Shaping a minibinder against a DUF4242 domain

A tyrosine on a β-strand is the landmark of this site, offering a ring to pack against and a hydroxyl for hydrogen bonding. It belongs to the target, a DUF4242 domain-containing protein from Acidobacteriota. All structures and binding outcomes here are computed, and none has been measured.

Target sequence: MTTIDSAPAVPAPKTGLKRYMVVRTFPPGALAGLDATAKKNVNTRNSSQGVSWVYSYANADKTKTFCIYEGPSEQAIRDAASANKIPIDYIVEIPVVLTSR

Starting binder, 73 residues: QNSAVYFEDKDGKRIALLEFDEKGDFNLILADKKKSKAIAKYFKAKKYNMSRDEIIEEVKKKGGFEKVEDLSQ

Predicted structure:
Amino acid sequence: MTTIDSAPAVPAPKTGLKRYMVVRTFPPGALAGLDATAKKNVNTRNSSQGVSWVYSYANADKTKTFCIYEGPSEQAIRDAASANKIPIDYIVEIPVVLTSR
Amino acid sequence: QNSAVYFEDKDGKRIALLEFDEKGDFNLILADKKKSKAIAKYFKAKKYNMSRDEIIEEVKKKGGFEKVEDLSQ
Repeated sequence: MTTIDSAPAVPAPKTGLKRYMVVRTFPPGALAGLDATAKKNVNTRNSSQGVSWVYSYANADKTKTFCIYEGPSEQAIRDAASANKIPIDYIVEIPVVLTSR
Repeated sequence: QNSAVYFEDKDGKRIALLEFDEKGDFNLILADKKKSKAIAKYFKAKKYNMSRDEIIEEVKKKGGFEKVEDLSQ
């Protein structure tokens, strides 16, 4: 039987880490200043909490983001957001990603 | 370049994210763990022989979502 794990399309998190989906809502234009320098600072602050920002999607008007994170706990993700002074609408652990592969 | 679609229930409390690669294979990410198991079981049984629109509609139906919106990376 071909299972989700027999030919993984999405790598599992590193040992001791979990995957989280973080949803955020922003006013129009709020993300315009997120340049390479700002992203680097976010990544540095995340790293101090053991948190990795893996990738993100946004809606067309960039008022809602869907960010995939890896970290040791939900609290670590919340601490990283506090350090970066950015909001969270939802944070949920996503231990399994269904893949068609 | 991957594309994605997000799903939202009528109250905006539950969401899902469906990612497609360039070959049309997909990853489904659900905030609701209970729903994710049911949907995974369904798609495994179907062998993923469905079009993009069929996959989106089935996720919407099985997940109880009402809003569907395209996303970009």

That tyrosine is the target's Tyr57, with Met21, Tyr55 and Phe66 on the same surface. The binder starts with strands lying against these residues, while its third strand pairs with the target's tail at Leu98 and Ser100. Each trial makes mutations in the incumbent, the best binder so far, which stays until a variant beats it.

True or false: L17V/E19Y would outperform the starting design. False, it is predicted to do far worse, with no reliable pose. The binder's Leu17 rests on the target's Met21 and Tyr57, and its Glu19 hydrogen-bonds to the target's Tyr55 and Tyr57. Valine has less reach and tyrosine lacks the carboxylate, so either could be responsible.

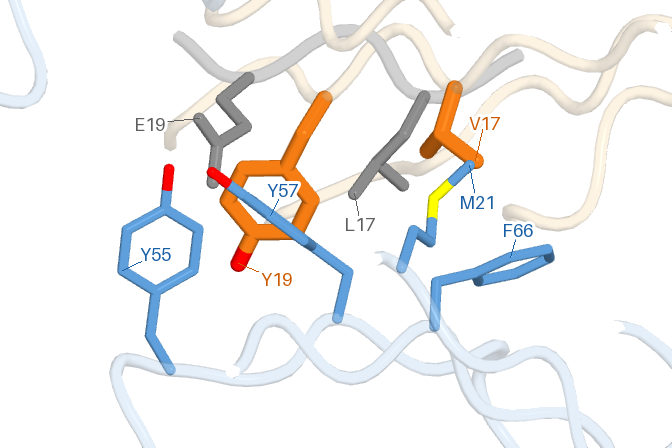
L17V and E19Y near the target's Met21, Tyr55 and Tyr57, with old side chains gray, new ones orange and target residues blue. In every panel, a dashed line is a polar contact in that particular model; the text counts only contacts that most of the models share.

Does A4V/A31V undermine what the incumbent does well? Yes, predicted binding falls and the placement becomes uncertain. The binder's Ala4, on its first strand, touches the target's Tyr57, and its loop residue Ala31 touches the target's Val92. One or both spots may lack room for a branched side chain.

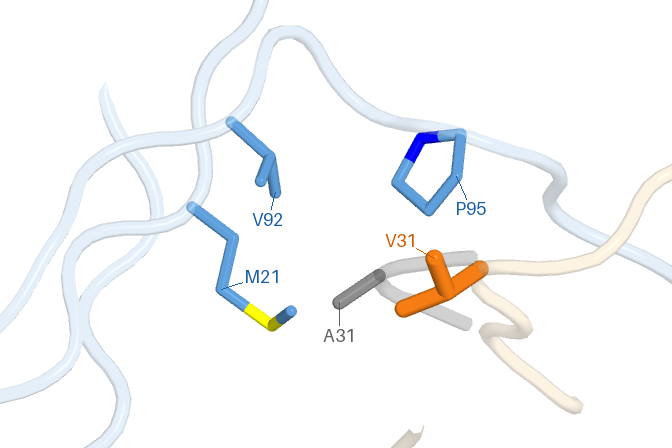
A31V beside the target's Met21, Val92 and Pro95.

True or false: A4L/E69D binds less tightly than the incumbent. True, according to the model, which finds no convincing pose. The binder's Glu69 only grazes the target's Asn59 and Ala60, and aspartate preserves its charge. Suspicion therefore falls on position 4, again enlarged against the target's Tyr57, though that mutation is not tested alone.

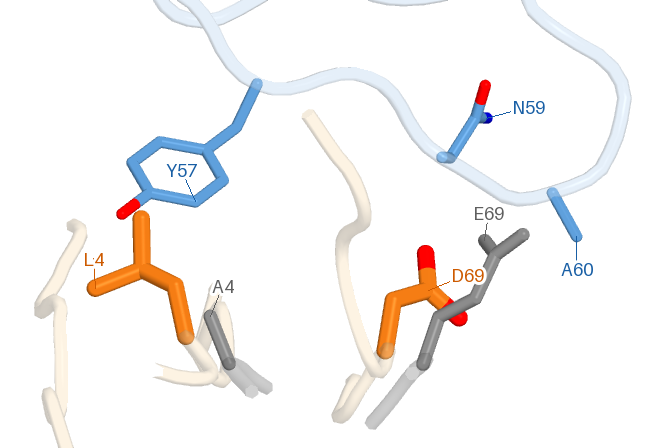
A4L and E69D near the target's Tyr57, Asn59 and Ala60.

Would F26T/E69K outperform the incumbent? No, it is expected to fall far short, without a dependable pose. The binder's Phe26, on the third strand, packs against the target's Ser100 and pairs with its backbone. Threonine could still pair but offers much less nonpolar surface. The charge reversal at binder position 69 may also contribute.

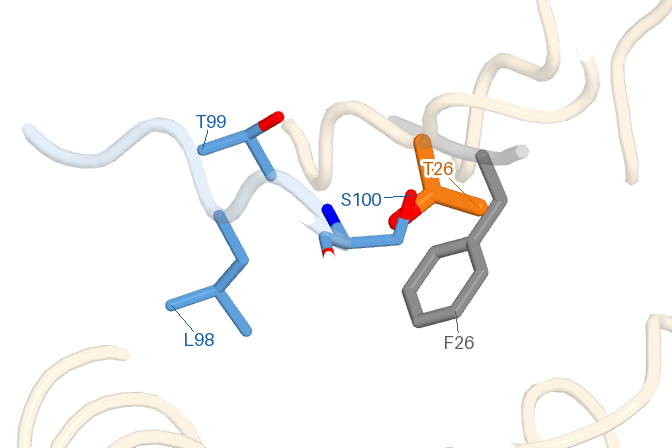
F26T beside the target's Leu98, Thr99 and Ser100.

Does N27R/Y48D undermine the incumbent? No, it keeps pace in the prediction, in a shifted pose. The binder's Arg27 retains the asparagine's packing on the target's Val10 and Val97 and adds a hydrogen bond to Tyr55, but approaches the target's like-charged Arg19. The binder's Asp48 loses the tyrosine's contact with the target's Ser100. Gains and costs may cancel, and the incumbent stays.

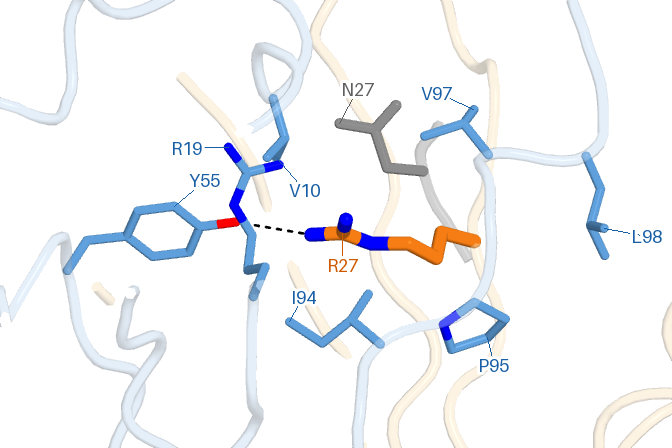
N27R among the target's Val10, Arg19, Tyr55 and Val97.

True or false: E19Y/F26L binds less tightly than the incumbent. True, its computed binding is weaker. The binder's Tyr19 packs on both target tyrosines but hydrogen-bonds only to Tyr55, giving up Tyr57. Its Leu26 still pairs with the target's Ser100, though an additional hydrogen bond there disappears, as does the salt bridge from the binder's Asp25 to the target's Arg101. Similar packing apparently cannot make up for the polar losses.

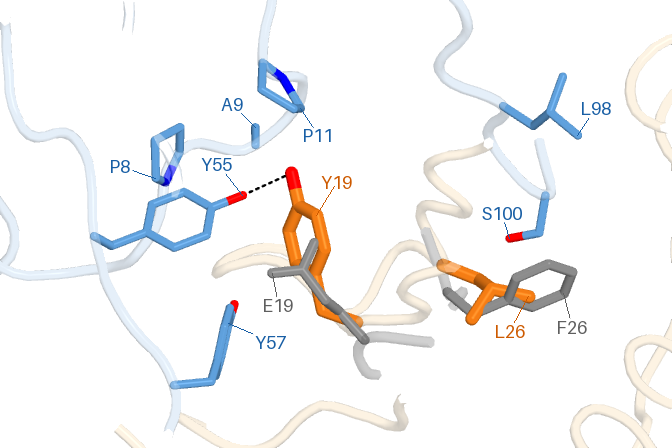
E19Y and F26L with the target's Tyr55, Tyr57, Leu98 and Ser100.

Would G12V/L71S outperform the incumbent? No, it is modelled as far worse, and no trustworthy pose emerges. The binder's Leu71, on its fourth strand, lies against the target's Tyr57, Ala58, Asn59 and Phe66, a patch that small, polar serine would cover poorly. The binder's Gly12 has no lasting target contact, but valine could strain its loop.

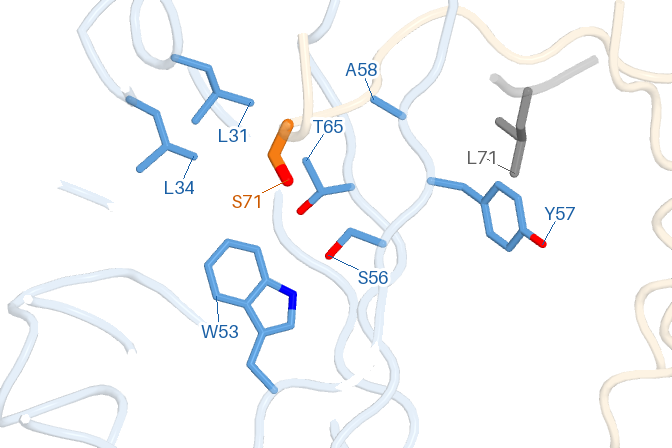
L71S, overlaid on the earlier pose, near the target's Ser56, Tyr57 and Ala58.

Does L17K/Y48F undermine the incumbent? Yes, severely in the prediction, leaving the pose unresolved. Lysine brings a charge to where the binder's Leu17 meets the target's Met21 and Tyr57, and burying a charge is costly. That seems a likelier cause than removing the hydroxyl from the binder's Tyr48, which touches the target's Ser100.

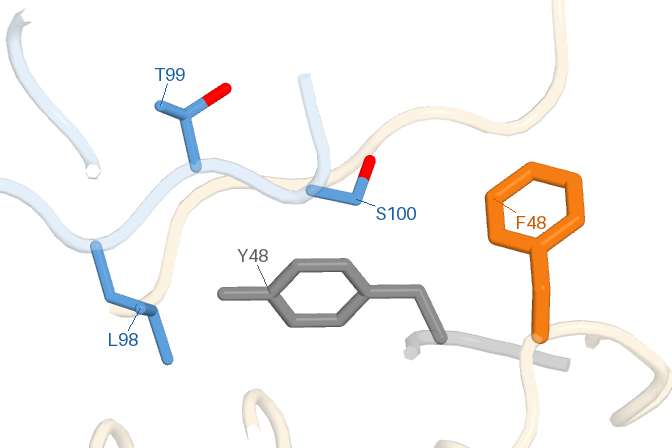
Y48F, overlaid on the earlier pose, beside the target's Leu98, Thr99 and Ser100.

True or false: I15V/K23N binds less tightly than the incumbent. False, it is predicted to bind more tightly. The binder's Ile15, on the second strand, touches the target's Met21 and Val23, whereas Val15 meets Val92 in a shifted pose. Its loop residue 23 gives up a glancing contact with the target's Arg101. The binder's Tyr6 now packs on the target's Met21 and hydrogen-bonds to Tyr90, and its Leu30 pairs with the backbone of the target's Val96. The smaller valine may permit this seating, although neither mutation is isolated. Both are carried forward.

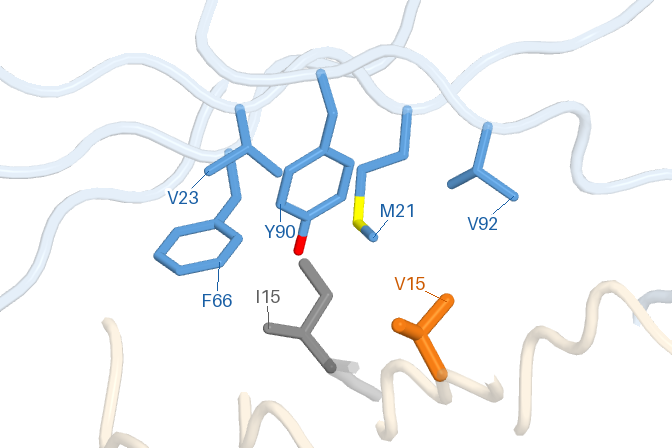
I15V among the target's Met21, Val23, Tyr90 and Val92.

Would L17D/L28K outperform the new incumbent? No, its predicted binding is far poorer, with no credible pose. Both mutations put charges on nonpolar contacts: the binder's Leu17 against the target's Met21 and Tyr57, and its Leu28 against the target's Leu98. Neither surface offers an obvious opposite charge to compensate for shedding water.

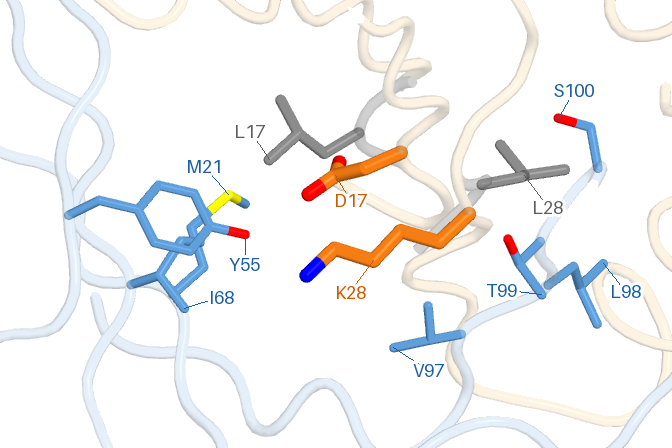
L17D and L28K, overlaid on the earlier pose, near the target's Met21, Tyr55 and Leu98.

Does A31M/K41Y undermine the incumbent? Yes, the model expects weaker binding. The binder's Met31 reaches the target's Met21 and Val92, where alanine makes only light contact, and its helix residue Tyr41 skims the target's Val97 and Leu98. The pose moves, however. New contacts form, but the binder's Tyr6 leaves the target's Met21 and Tyr90, and its Val15 leaves the target's Val92. Methionine may be competing for their space.

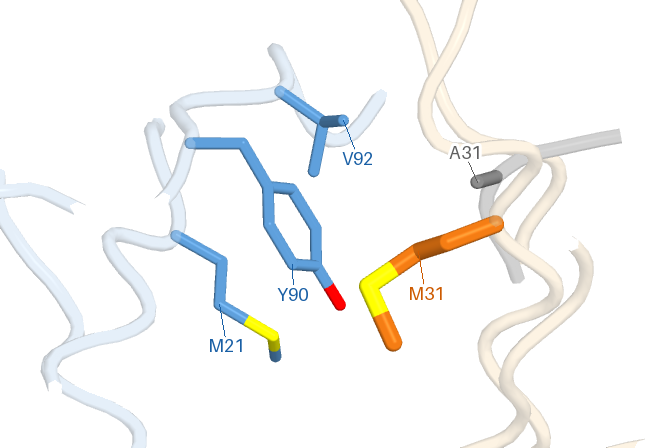
A31M by the target's Met21, Tyr90 and Val92, with the old binder overlaid on the new pose.

True or false: L28A/K44E binds less tightly than the incumbent. True, the prediction is weaker. The binder's Ala28 keeps the backbone bond to the target's Leu98 but loses leucine's packing. On the binder's helix, Glu44 retains contact with the target's Pro8 and adds Leu98. Neighboring contacts with the target's Pro95, Val96 and Val97 also go, suggesting a looser hold along the tail.

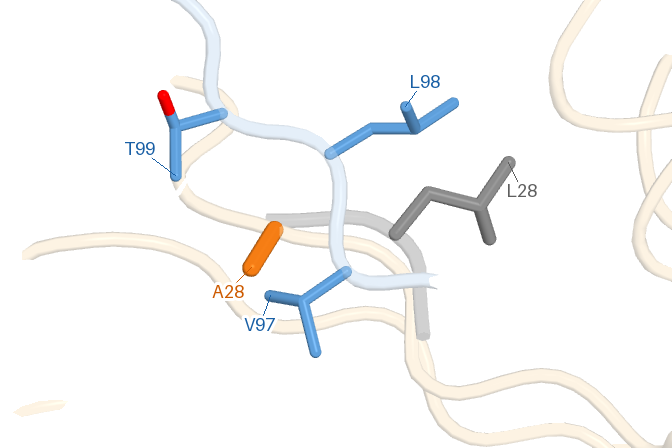
L28A beside the target's Val97, Leu98 and Thr99.

Would N27S/S72A outperform the incumbent? No, it is computed to be far worse. The binder's Asn27 packs on the target's Val97 and hydrogen-bonds to Thr99, while serine only brushes them. The pose shifts, and the binder's Asp21 loses its salt bridge to the target's Arg101. Since the binder's Ala72 preserves backbone pairing with the target's Ala58, lost reach at position 27 is the likelier cause, consistent with the longer arginine being tolerated earlier.

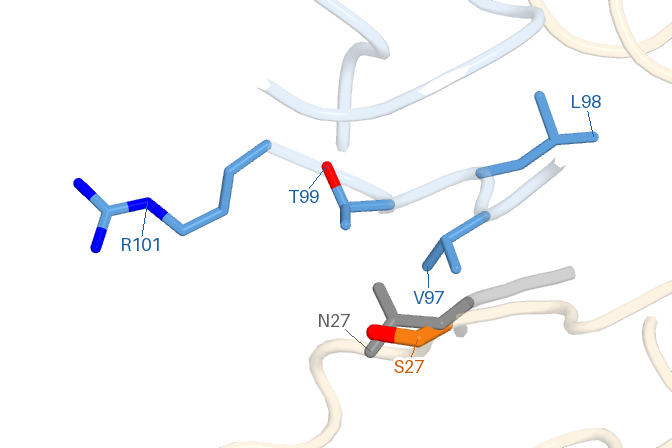
N27S near the target's Val97, Thr99 and Arg101.

Does E19Y/S36D undermine the incumbent? Yes, by a large predicted margin. The binder's Tyr19 loses both of glutamate's hydrogen bonds, to the target's Tyr55 and Tyr57, and packs only on Tyr57. At helix position 36, aspartate gives up serine's contact with the target's Val96. Every variant with E19Y has fared worse, which implicates it, although it always has a companion mutation.

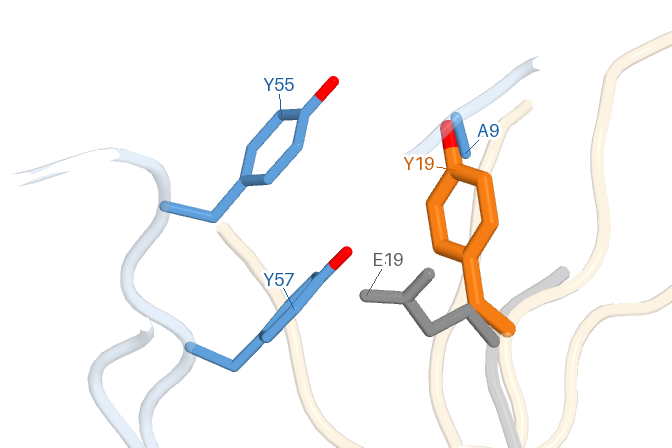
E19Y beside the target's Ala9, Tyr55 and Tyr57.

True or false: A4G/A40P binds less tightly than the incumbent. True, far less tightly in the model, which cannot place it with confidence. Glycine removes the methyl group that the binder's Ala4 sets against the target's Tyr57. Proline replaces the binder's Ala40, which touches the target's Leu98 from within a helix. Lacking a backbone amide hydrogen, it may distort that helix.

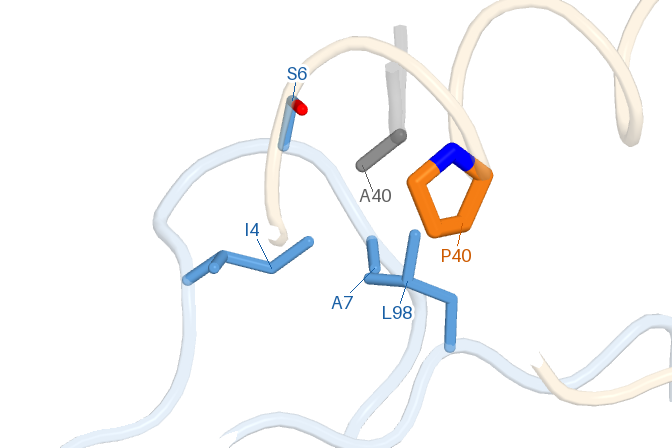
A40P, overlaid on the earlier pose, near the target's Ser6, Ala7 and Leu98.

Would I29L/I39F outperform the incumbent? Yes, it is predicted to. The binder's Leu29, on the third strand, packs on the target's Ile94 and Val97 just as isoleucine does. Its helix residue Phe39 has no consistent target contact, where isoleucine grazes Leu98. The gains lie elsewhere: the binder's Gln1, Leu30 and Glu69 meet the target's Tyr57, Leu98 and Phe66, respectively. A subtle repacking of the binder could explain this, and both mutations are kept.

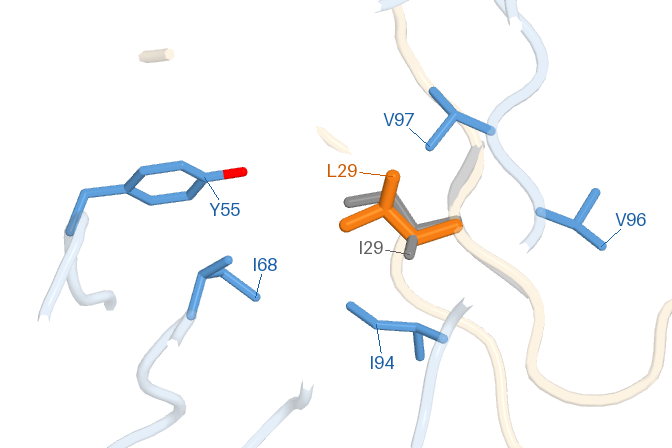
I29L among the target's Ile94, Val96 and Val97.

Does D25K/S36P undermine this incumbent? No, predicted binding is about level, and the incumbent stays. The binder's Lys25 still touches the target's Arg101 but forfeits aspartate's salt bridge and its hydrogen bond to Ser100. The binder's Pro36 loses serine's contact with the target's Val96. Tolerating a charge reversal suggests this salt bridge contributes little, perhaps because water competes for it.

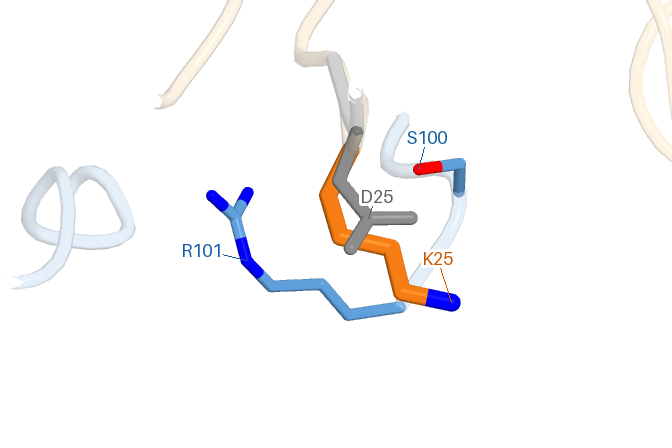
D25K beside the target's Ser100 and Arg101.

True or false: Y6P/D70I binds less tightly than the incumbent. True, weaker binding is expected. The binder's Pro6 keeps contact with the target's Phe66 but loses tyrosine's packing on Met21 and hydrogen bond to Tyr90, and proline suits strands poorly. The binder's Glu8 and Val15 pick up those partners, apparently without making up the loss. Its position 70 has little target contact before or after.

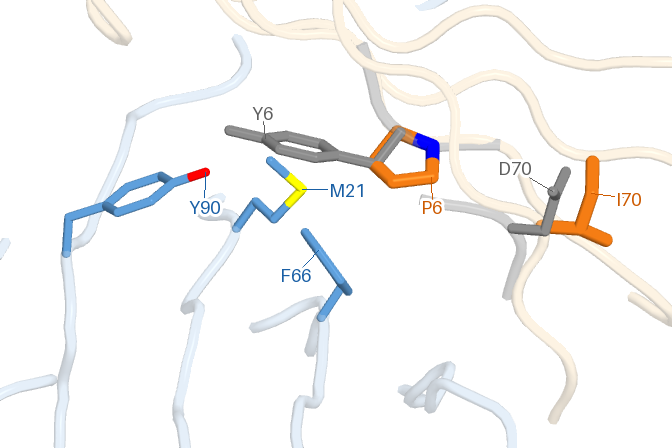
Y6P and D70I, with the target's Met21, Phe66 and Tyr90.

Would D25N/Y42F outperform the incumbent? Yes, its predicted binding is stronger, and both mutations are kept. The binder's Asn25 only skims the target's Ser100 and Arg101, again suggesting the salt bridge is dispensable. Its helix position 42 makes no regular target contact with either ring. The binder's Phe43 gains the target's Thr99, while its Leu28, Leu30 and Ala40 stop packing on the target's Leu98. These contacts do not explain the improvement.

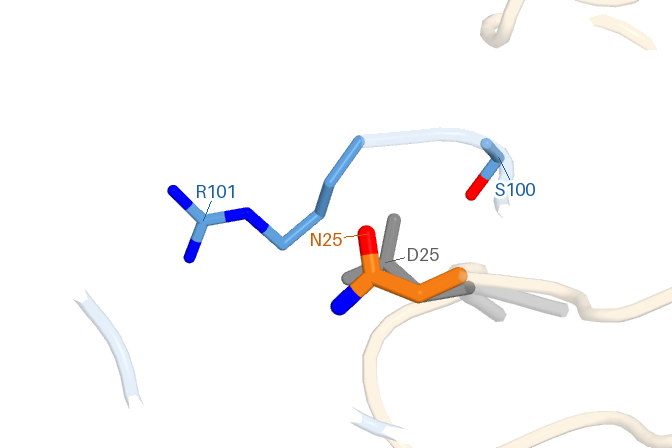
D25N beside the target's Ser100 and Arg101.

This is the best design overall, carrying I15V/K23N/D25N/I29L/I39F/Y42F. It has a confidently modelled interface and is predicted to bind far better than the start.

Final binder: QNSAVYFEDKDGKRVALLEFDENGNFNLLLADKKKSKAFAKFFKAKKYNMSRDEIIEEVKKKGGFEKVEDLSQ

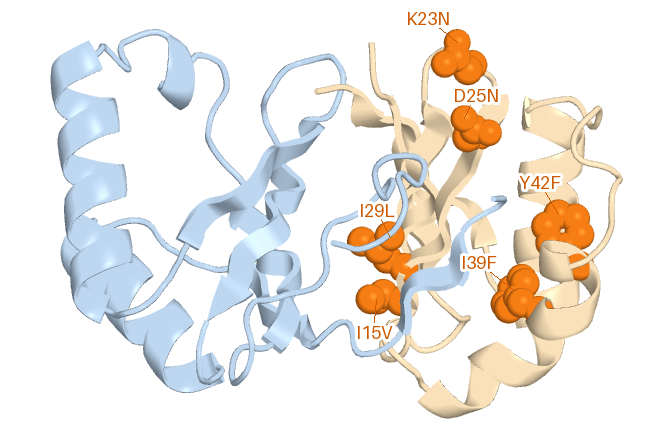
The final complex, with the target pale blue, the binder pale orange and side chains that differ from the start as orange spheres.

The predictions favor a close, mostly nonpolar fit around the target's Met21, Tyr57 and Phe66, made by a small alanine at binder position 4 and leucines at 17 and 71. They favor the binder's Glu19 for hydrogen bonds to the target's Tyr55 and Tyr57, its Tyr6 for reaching the target's Met21 and Tyr90, and its compact Val15 against the target's Val92.

Along the tail, they favor backbone pairing of the binder's Phe26, Leu28 and Leu30 with the target's Ser100, Leu98 and Val96. Binder position 27 seems to need a polar side chain longer than serine, and 29 an aliphatic one against the target's Ile94 and Val97. In the final model, the binder's Phe39 and Phe43 cover the target's Leu98, and position 25 needs no acid.

Because mutations came in pairs, individual preferences remain inferences. The predictions argue for avoiding extra bulk at binder positions 4 and 31, charges at 17 and 28, tyrosine at 19, much smaller side chains at 26, 27, 28 and 71, and proline at 6 or 40.